Scientist: The target is a DUF3116 family protein from Brevibacillus: MSLDYFDQIIKRLSREDLTVLEILRDRQATLAKSSMSMDKLQHESEMSRALLRKTVYRLNANYFIESEANNRNQSYFLTSYGDQALTKIKEIEGGI
The starting antibody Fv, with heavy (HC) and light (LC) chains each numbered sequentially, is: VH: EVQLQESGPSLVKPSQTLSLTCSVTGDSIRLGRVSWIRKFPGNKLEYMGYIDSSGSTYYHPSLKSRISITRDTSKNQHYLQLSSVTTEDTATYYCANRMLSYWGEGTLVTVSA VL: DIVLTQSPATLSVTPGDSVSLSCRASQSVEDFLHWYQQKSHESPRLLIKYASELNSGIPSRFSGSGSGTDFTLSINSVETEDFGMYFCQQDAQRPPTFGGGTKLEIK

In silico complex, binder last:
Amino acid sequence: MSLDYFDQIIKRLSREDLTVLEILRDRQATLAKSSMSMDKLQHESEMSRALLRKTVYRLNANYFIESEANNRNQSYFLTSYGDQALTKIKEIEGGI
Amino acid sequence: EVQLQESGPSLVKPSQTLSLTCSVTGDSIRLGRVSWIRKFPGNKLEYMGYIDSSGSTYYHPSLKSRISITRDTSKNQHYLQLSSVTTEDTATYYCANRMLSYWGEGTLVTVSA
Amino acid sequence: DIVLTQSPATLSVTPGDSVSLSCRASQSVEDFLHWYQQKSHESPRLLIKYASELNSGIPSRFSGSGSGTDFTLSINSVETEDFGMYFCQQDAQRPPTFGGGTKLEIK
């Protein structure tokens, strides 16, 4: 994935996308063994289940998060690309 | 790692506004939500509120009429203002991250005439 | 608001003893219950998250258990550096609240 393509994709991230990425980073959910369940993500994000599912689907499709393999309880963790996306957006927004 | 440090006056008179700064250093780009917590004499802790990366805030209902949490992203600083203070607002004030796993050193604020 | 009641208020022990600290919630907090240590002149330190998950860098002599309304923090073989205040905290419902604390002191 080129840097130009990456920059275009991160500009399309919604507030909901950024909220999920930030929760995963803040909670140190960066490995499969430390993945967060959908229940905990819903609790932390205060999203409806339907909205959260759409959000994680989009983030997973762009490889900003990844599901735990063979996981029937729908757990997710932040990838290095998701971490980079969140950092890049914060740089564009002027710091924090 | 992220480092947090509170600063501001240690003595405030009743009815004035308490104003504190949380300065963020180290890997500040990775810090998201900043929370404010205070510890009263007698070891009682109270979660006061937060500001997140979007600028959205939450305030404890008992403080909502008197509290303001703001930030200056260009300075990596977050601010707490608590208006109309009384001696009951005497406490050690902390800023922390979302997980409450990184805390500043805390600053004691005494409210007295 | 959810009230967290910690007991005992003070626990006097000798280094090497094993102890258990209690936190009871006024209504279910599921597993959204976390434990902190605060030593004199220091900031709070996160020990246990989500009732039973040991935080990174915390010694394995600390453990947590419980769900719903009744929670326990256990310290196997207390060391001298463990003396101080222990707080439970819930974030199941807003506002997040803390327990009143248990002081662990040398006998």

Colleague: All structures and binding outcomes here come from prediction, not measurement.

Scientist: What does LC F32Y/A92K do?

Colleague: LC F32, in CDR-L1, rests against target K40 and H43, while LC A92, in CDR-L3, grazes H43. Computed binding goes up sharply, making this the working design. Both new residues keep those contacts, but the pose shifts: HC R33 gains a salt bridge to target E46, and HC R98 reaches target I23. That repositioning may explain the gain, though neither swap can be credited alone.

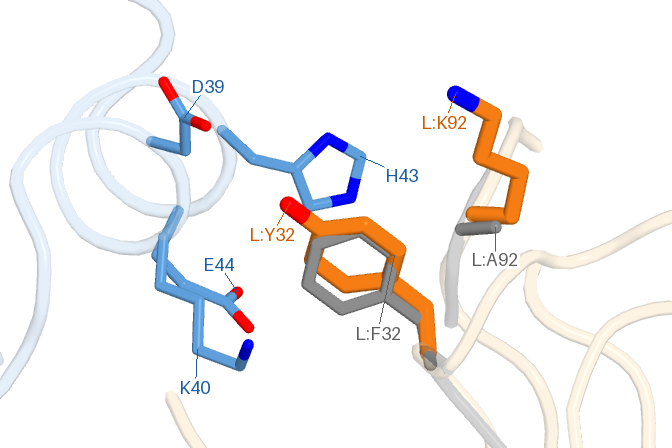
LC F32Y/A92K near target D39, K40, H43 and E44, with old side chains gray, new ones orange and target residues blue. Each close-up shows one of several predicted models, with close polar atoms joined by dashes; the description keeps to bonds found in a majority of the models.

Scientist: And HC S28D/LC Y32L?

Colleague: HC S28, in CDR-H1, touches target K90, and LC Y32 spans target K40 and H43. The mutant is a much poorer predicted binder. The aspartate makes a backbone hydrogen bond to target R25, while leucine retains only H43. An aromatic ring may be needed to cover the long side chain of K40.

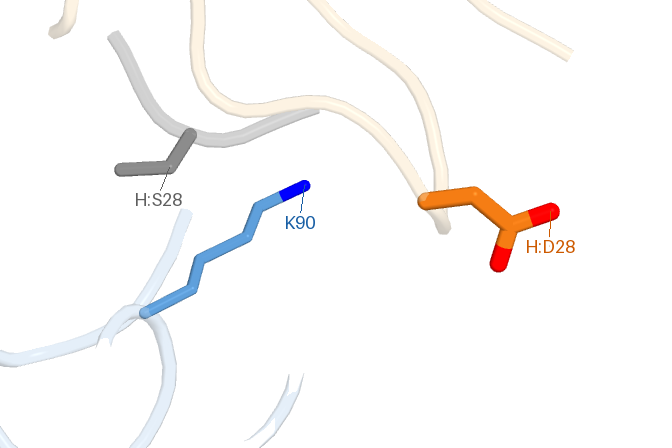
HC S28D beside target K90.

Scientist: How about HC S53G/R98F?

Colleague: HC S53, in CDR-H2, brushes target R15. HC R98, in CDR-H3, forms a salt bridge with target E22, lies against I23 and hydrogen-bonds to the E44 backbone. Computed binding goes down steeply. Glycine still skims R15, and phenylalanine merely leans on E44 in a shifted pose. This acidic patch probably suits a hydrogen-bond donor better.

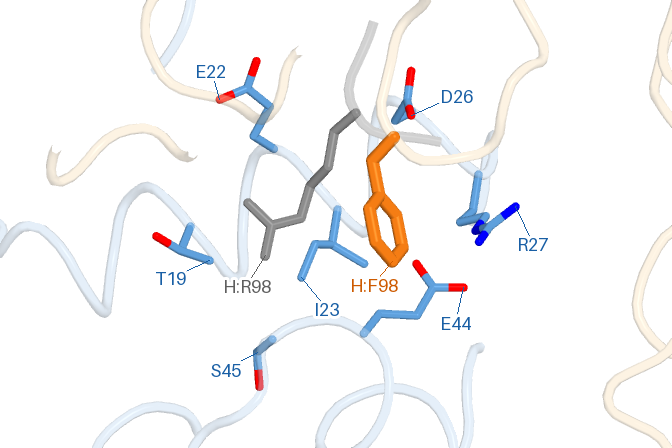
HC R98F near target E22, I23 and E44.

Scientist: What about HC R33Q/R98H?

Colleague: Besides the HC R98 contacts, this involves HC R33 in CDR-H1, which pairs with target E46 and makes a backbone hydrogen bond to E22. The swaps are predicted to be tolerated, with no clear gain, so the working design stays. Glutamine hardly reaches E46, but in a shifted pose histidine hydrogen-bonds to E46 and the target H43 backbone, perhaps compensating for the lost salt bridges.

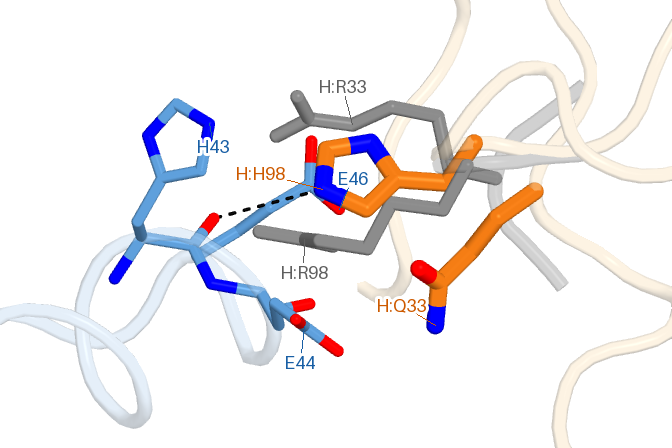
HC R33Q/R98H with target H43, E44 and E46.

Scientist: What happens with HC Y50S/LC Y50L?

Colleague: HC Y50, in CDR-H2, only grazes target E46. LC Y50, in CDR-L2, lies against target R27 and K40 and hydrogen-bonds to R27 and E44. The pair is computed to be highly unfavorable, and no reliable pose emerges. I suspect the LC swap, since leucine has neither ring nor hydroxyl.

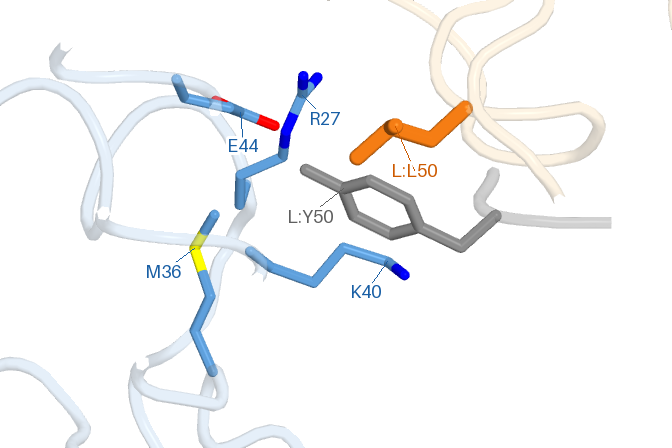
LC Y50L amid target R27, M36, K40 and E44.

Scientist: And HC G26D/LC Y50N?

Colleague: HC G26, in CDR-H1, makes a backbone hydrogen bond to target K90, and LC Y50 has the contacts just described. Computed binding again goes down heavily, leaving the pose uncertain. Asparagine is polar but probably too short to replace tyrosine, and losing glycine could also strain the HC loop.

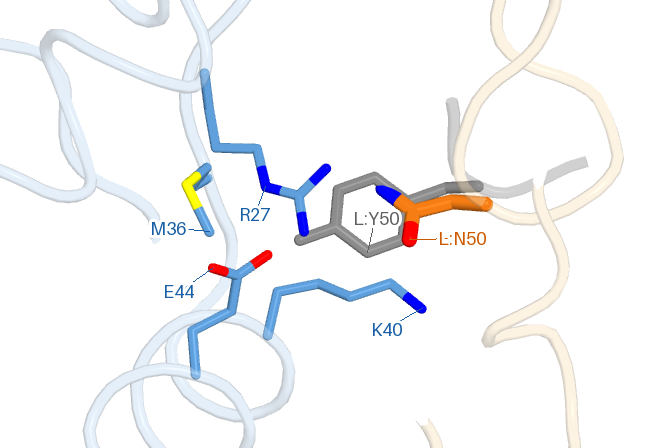
LC Y50N with target R27, K40 and E44.

Scientist: What does HC N97Y/LC E53S do?

Colleague: HC N97, in CDR-H3, hydrogen-bonds to target D26, while LC E53, in CDR-L2, has no stable contact. This is predicted to be damaging. Neither new residue engages the target, the pose moves, and HC R98 loses target I23 and E44. The small amide may help position CDR-H3.

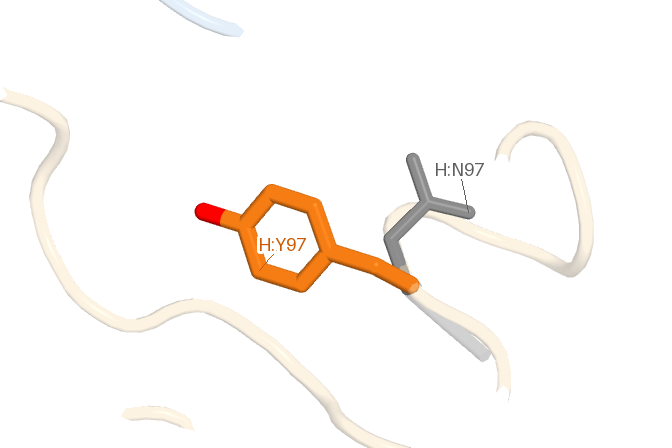
HC N97Y, with no target residue near enough to draw.

Scientist: How does HC R30I/LC D91N fare?

Colleague: HC R30, in CDR-H1, skims target E93. LC D91, in CDR-L3, forms a salt bridge with target R27 and a backbone hydrogen bond to H43, but sits near the like-charged E44. Computed binding goes up, and this becomes the working design. Isoleucine settles against target K90, while asparagine keeps H43 and hydrogen-bonds to E44. Relieving the repulsion plausibly outweighs losing the salt bridge, though isoleucine may contribute too.

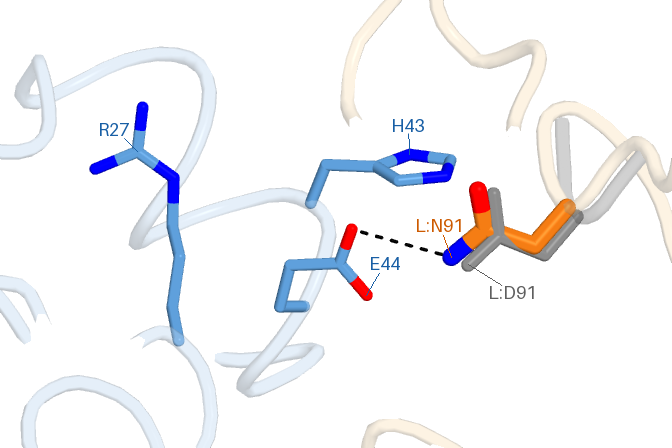
LC D91N beside target R27, H43 and E44.

Scientist: And HC S28N/S54N?

Colleague: HC S28 now just brushes target K90, and HC S54, in CDR-H2, touches target R15. Computed binding holds about level, so neither swap is kept. HC N28 meets target L86 and HC N54 stays on R15, suggesting that both sites accept a slightly larger neutral side chain.

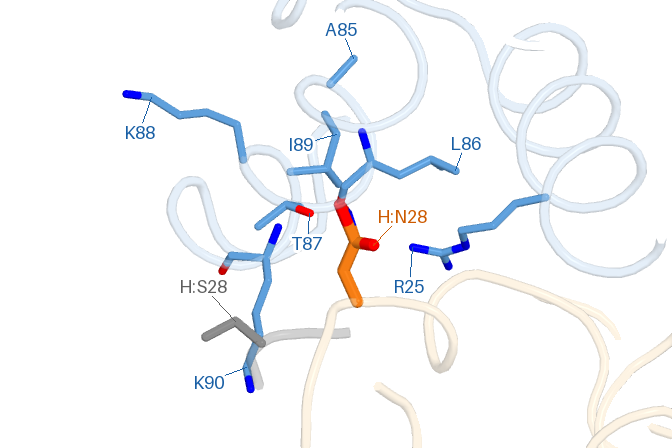
HC S28N near target R25, L86 and K90.

Scientist: What about HC I30N/LC N91D?

Colleague: HC I30 rests on target K90, and LC N91 bonds to target H43 and E44. The mutant is a far poorer predicted binder. HC N30 finds no lasting contact, and the restored aspartate again faces E44, now without the R27 salt bridge. That fits the repulsion idea, but the two positions still change together.

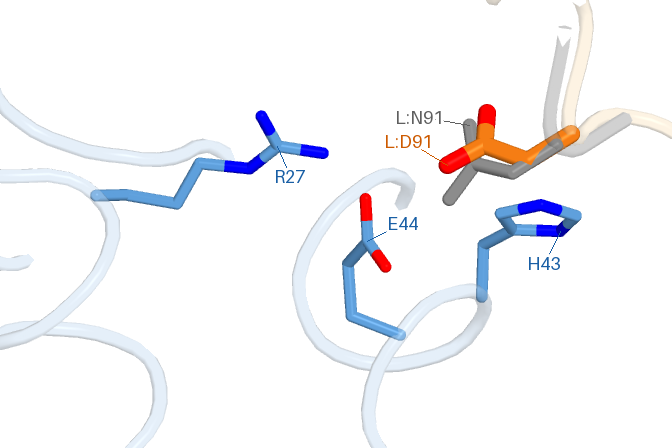
LC N91D beside target R27, H43 and E44.

Scientist: How about HC S53L/LC Y50W?

Colleague: HC S53 grazes target R15, while LC Y50 contacts target R27, M36 and K40 and hydrogen-bonds to E44. The swaps are computed to be unfavorable. Leucine gains packing against target R15 and L18. Tryptophan keeps R27 and K40 but loses M36 and the E44 bond, so a ring alone seems insufficient.

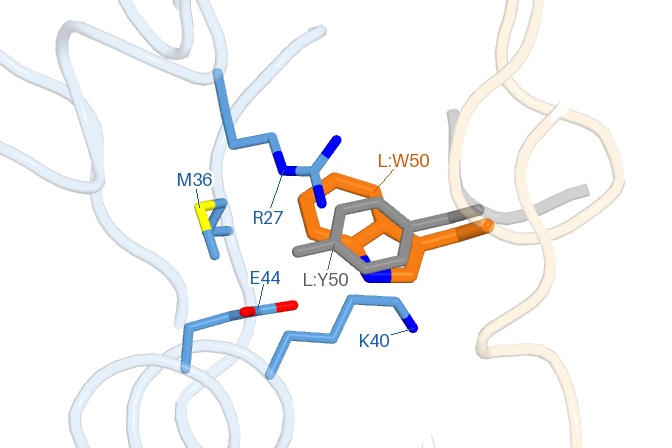
LC Y50W among target R27, M36, K40 and E44.

Scientist: And HC I29T/L31I?

Colleague: In CDR-H1, HC I29 lies against target K90, and HC L31 has no consistent partner. Computed binding is essentially unchanged, and the working design stands. The new residues only brush target R25 and E22, respectively, but HC I30 picks up target R25 and I89, which may offset the lost packing.

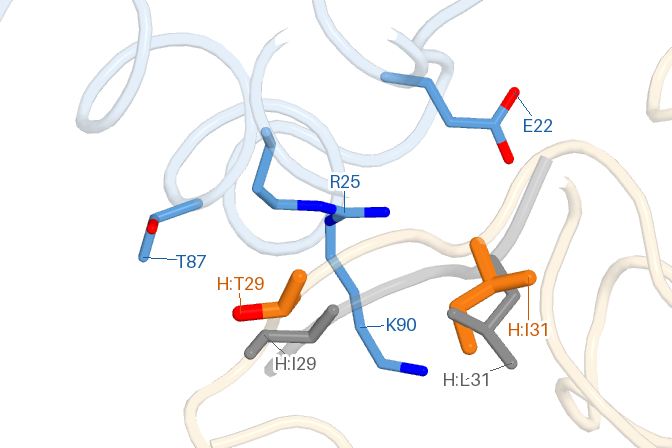
HC I29T/L31I near target E22, R25, T87 and K90.

Scientist: What does LC Y32W/Y50L do?

Colleague: These tyrosines both touch target K40, with LC Y32 also meeting H43, and LC Y50 meeting R27, M36 and E44. Replacing them is predicted to be severely damaging, with no dependable pose. Leucine at LC 50 appears in an earlier large drop too, so tryptophan's own effect remains unclear.

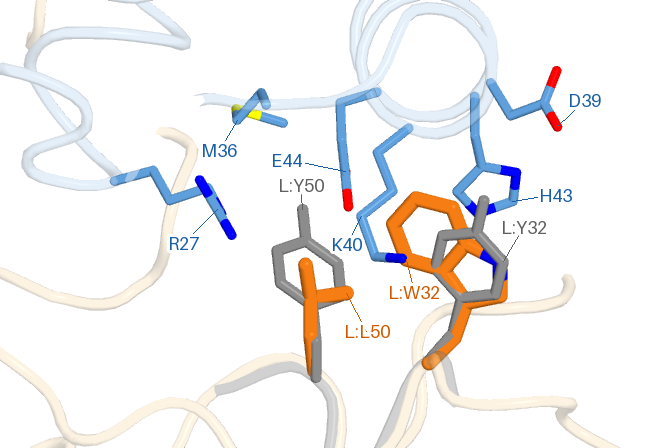
LC Y32W/Y50L overlaid on the working design's pose, near target R27, K40, H43 and E44.

Scientist: What happens with HC R33F/M99I?

Colleague: HC R33 pairs with target E46 and makes a backbone bond to E22. HC M99, in CDR-H3, lies against target D26 and E44. The pair is predicted to be advantageous and becomes the working design. Phenylalanine has no steady contact, while isoleucine sits against D26 and R27. CDR-H1 gains backbone bonds to target R25 and K90, although HC R98 loses its E22 salt bridge. Better seating of the loops may be responsible.

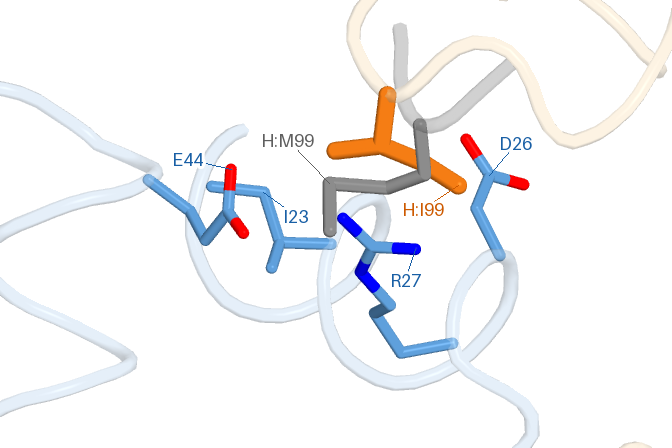
HC M99I beside target I23, D26, R27 and E44.

Scientist: And LC Y50H/N55F?

Colleague: LC Y50 hydrogen-bonds to target R27 and E44 and leans on K40, while nearby LC N55 skims target Q28. Computed binding goes down a long way. Histidine keeps only packing against R27, phenylalanine makes no stable contact, and the pose shifts. The smaller ring probably cannot span the site as tyrosine does.

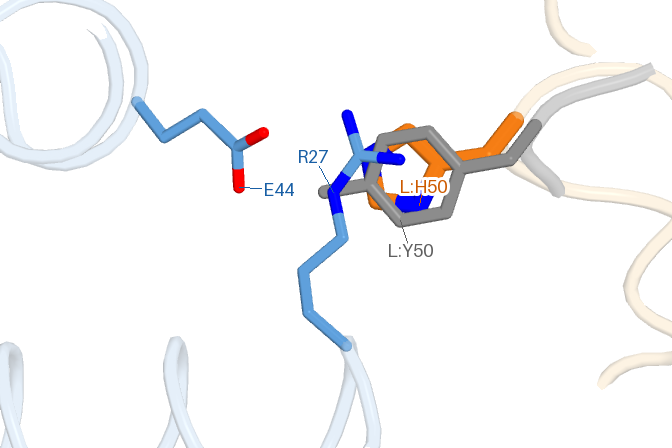
LC Y50H with target R27 and E44.

Scientist: How about HC L31R/LC S56N?

Colleague: HC L31 now nestles against target L18, T19 and I96. LC S56, in CDR-L2, touches target Q28 and makes a backbone bond to it. This is a much poorer predicted binder. Asparagine preserves the Q28 contacts. Arginine keeps L18 and gains a salt bridge to target E93, but loses T19 and I96, and neighboring loop residues lose contacts with target R25 and K90. A charge seems ill-suited to this largely nonpolar patch.

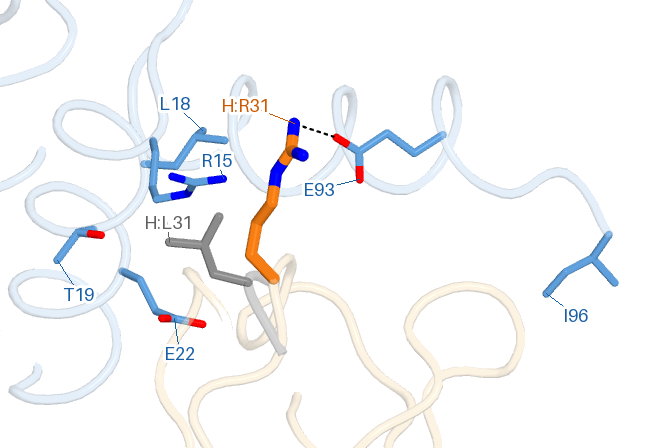
HC L31R near target L18, T19, E93 and I96.

Scientist: And LC K92N/R94Y?

Colleague: In CDR-L3, LC K92 grazes target H43, and LC R94 forms a salt bridge with target E46. The mutant is computed to be strongly unfavorable and has no trustworthy pose. Both swaps remove positive charge, and with HC R33 already gone, the remaining bridge to E46 may matter especially.

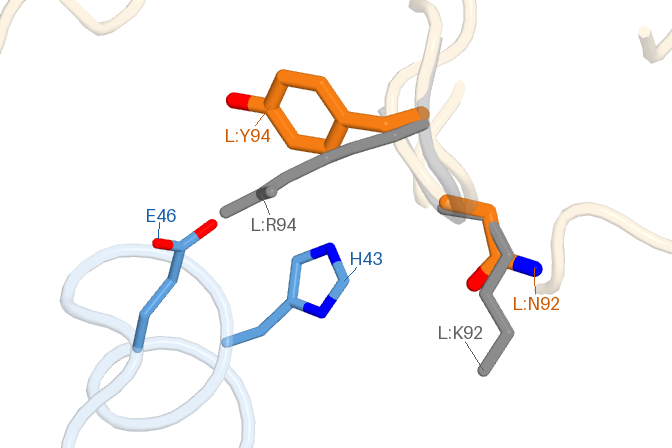
LC K92N/R94Y overlaid on the working design's pose, beside target H43 and E46.

Scientist: Which design comes out best overall?

Colleague: The one carrying HC R30I/R33F/M99I and LC F32Y/D91N/A92K, a far better predicted binder than the start, with a confidently modelled interface: VH: EVQLQESGPSLVKPSQTLSLTCSVTGDSIILGFVSWIRKFPGNKLEYMGYIDSSGSTYYHPSLKSRISITRDTSKNQHYLQLSSVTTEDTATYYCANRILSYWGEGTLVTVSA VL: DIVLTQSPATLSVTPGDSVSLSCRASQSVEDYLHWYQQKSHESPRLLIKYASELNSGIPSRFSGSGSGTDFTLSINSVETEDFGMYFCQQNKQRPPTFGGGTKLEIK

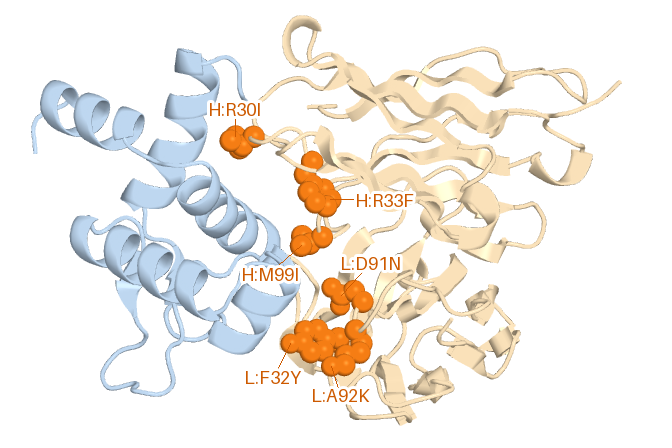
The final complex, with the target pale blue, the binder pale orange and changed side chains as orange spheres.

Scientist: So what does this target want from a binder?

Colleague: Allowing for the swaps coming in pairs, the predictions favor tyrosine at LC 50, bridging target R27, K40 and E44, and at LC 32, covering K40 and H43. They favor a neutral amide at LC 91 beside target E44, and arginine at LC 94 facing E46, with LC D31 pairing with K40.

On the HC, they favor asparagine at 97 for target D26, arginine or histidine at 98, and isoleucine at 99 against D26 and R27. CDR-H1 does best with nonpolar side chains at 30 and 31, against target K90 and L18, while its backbone bonds to R25 and K90.

They argue against replacing LC Y50, putting an acid beside target E44, removing the positive charges from CDR-L3, or trading nonpolar packing at HC 31 for a salt bridge.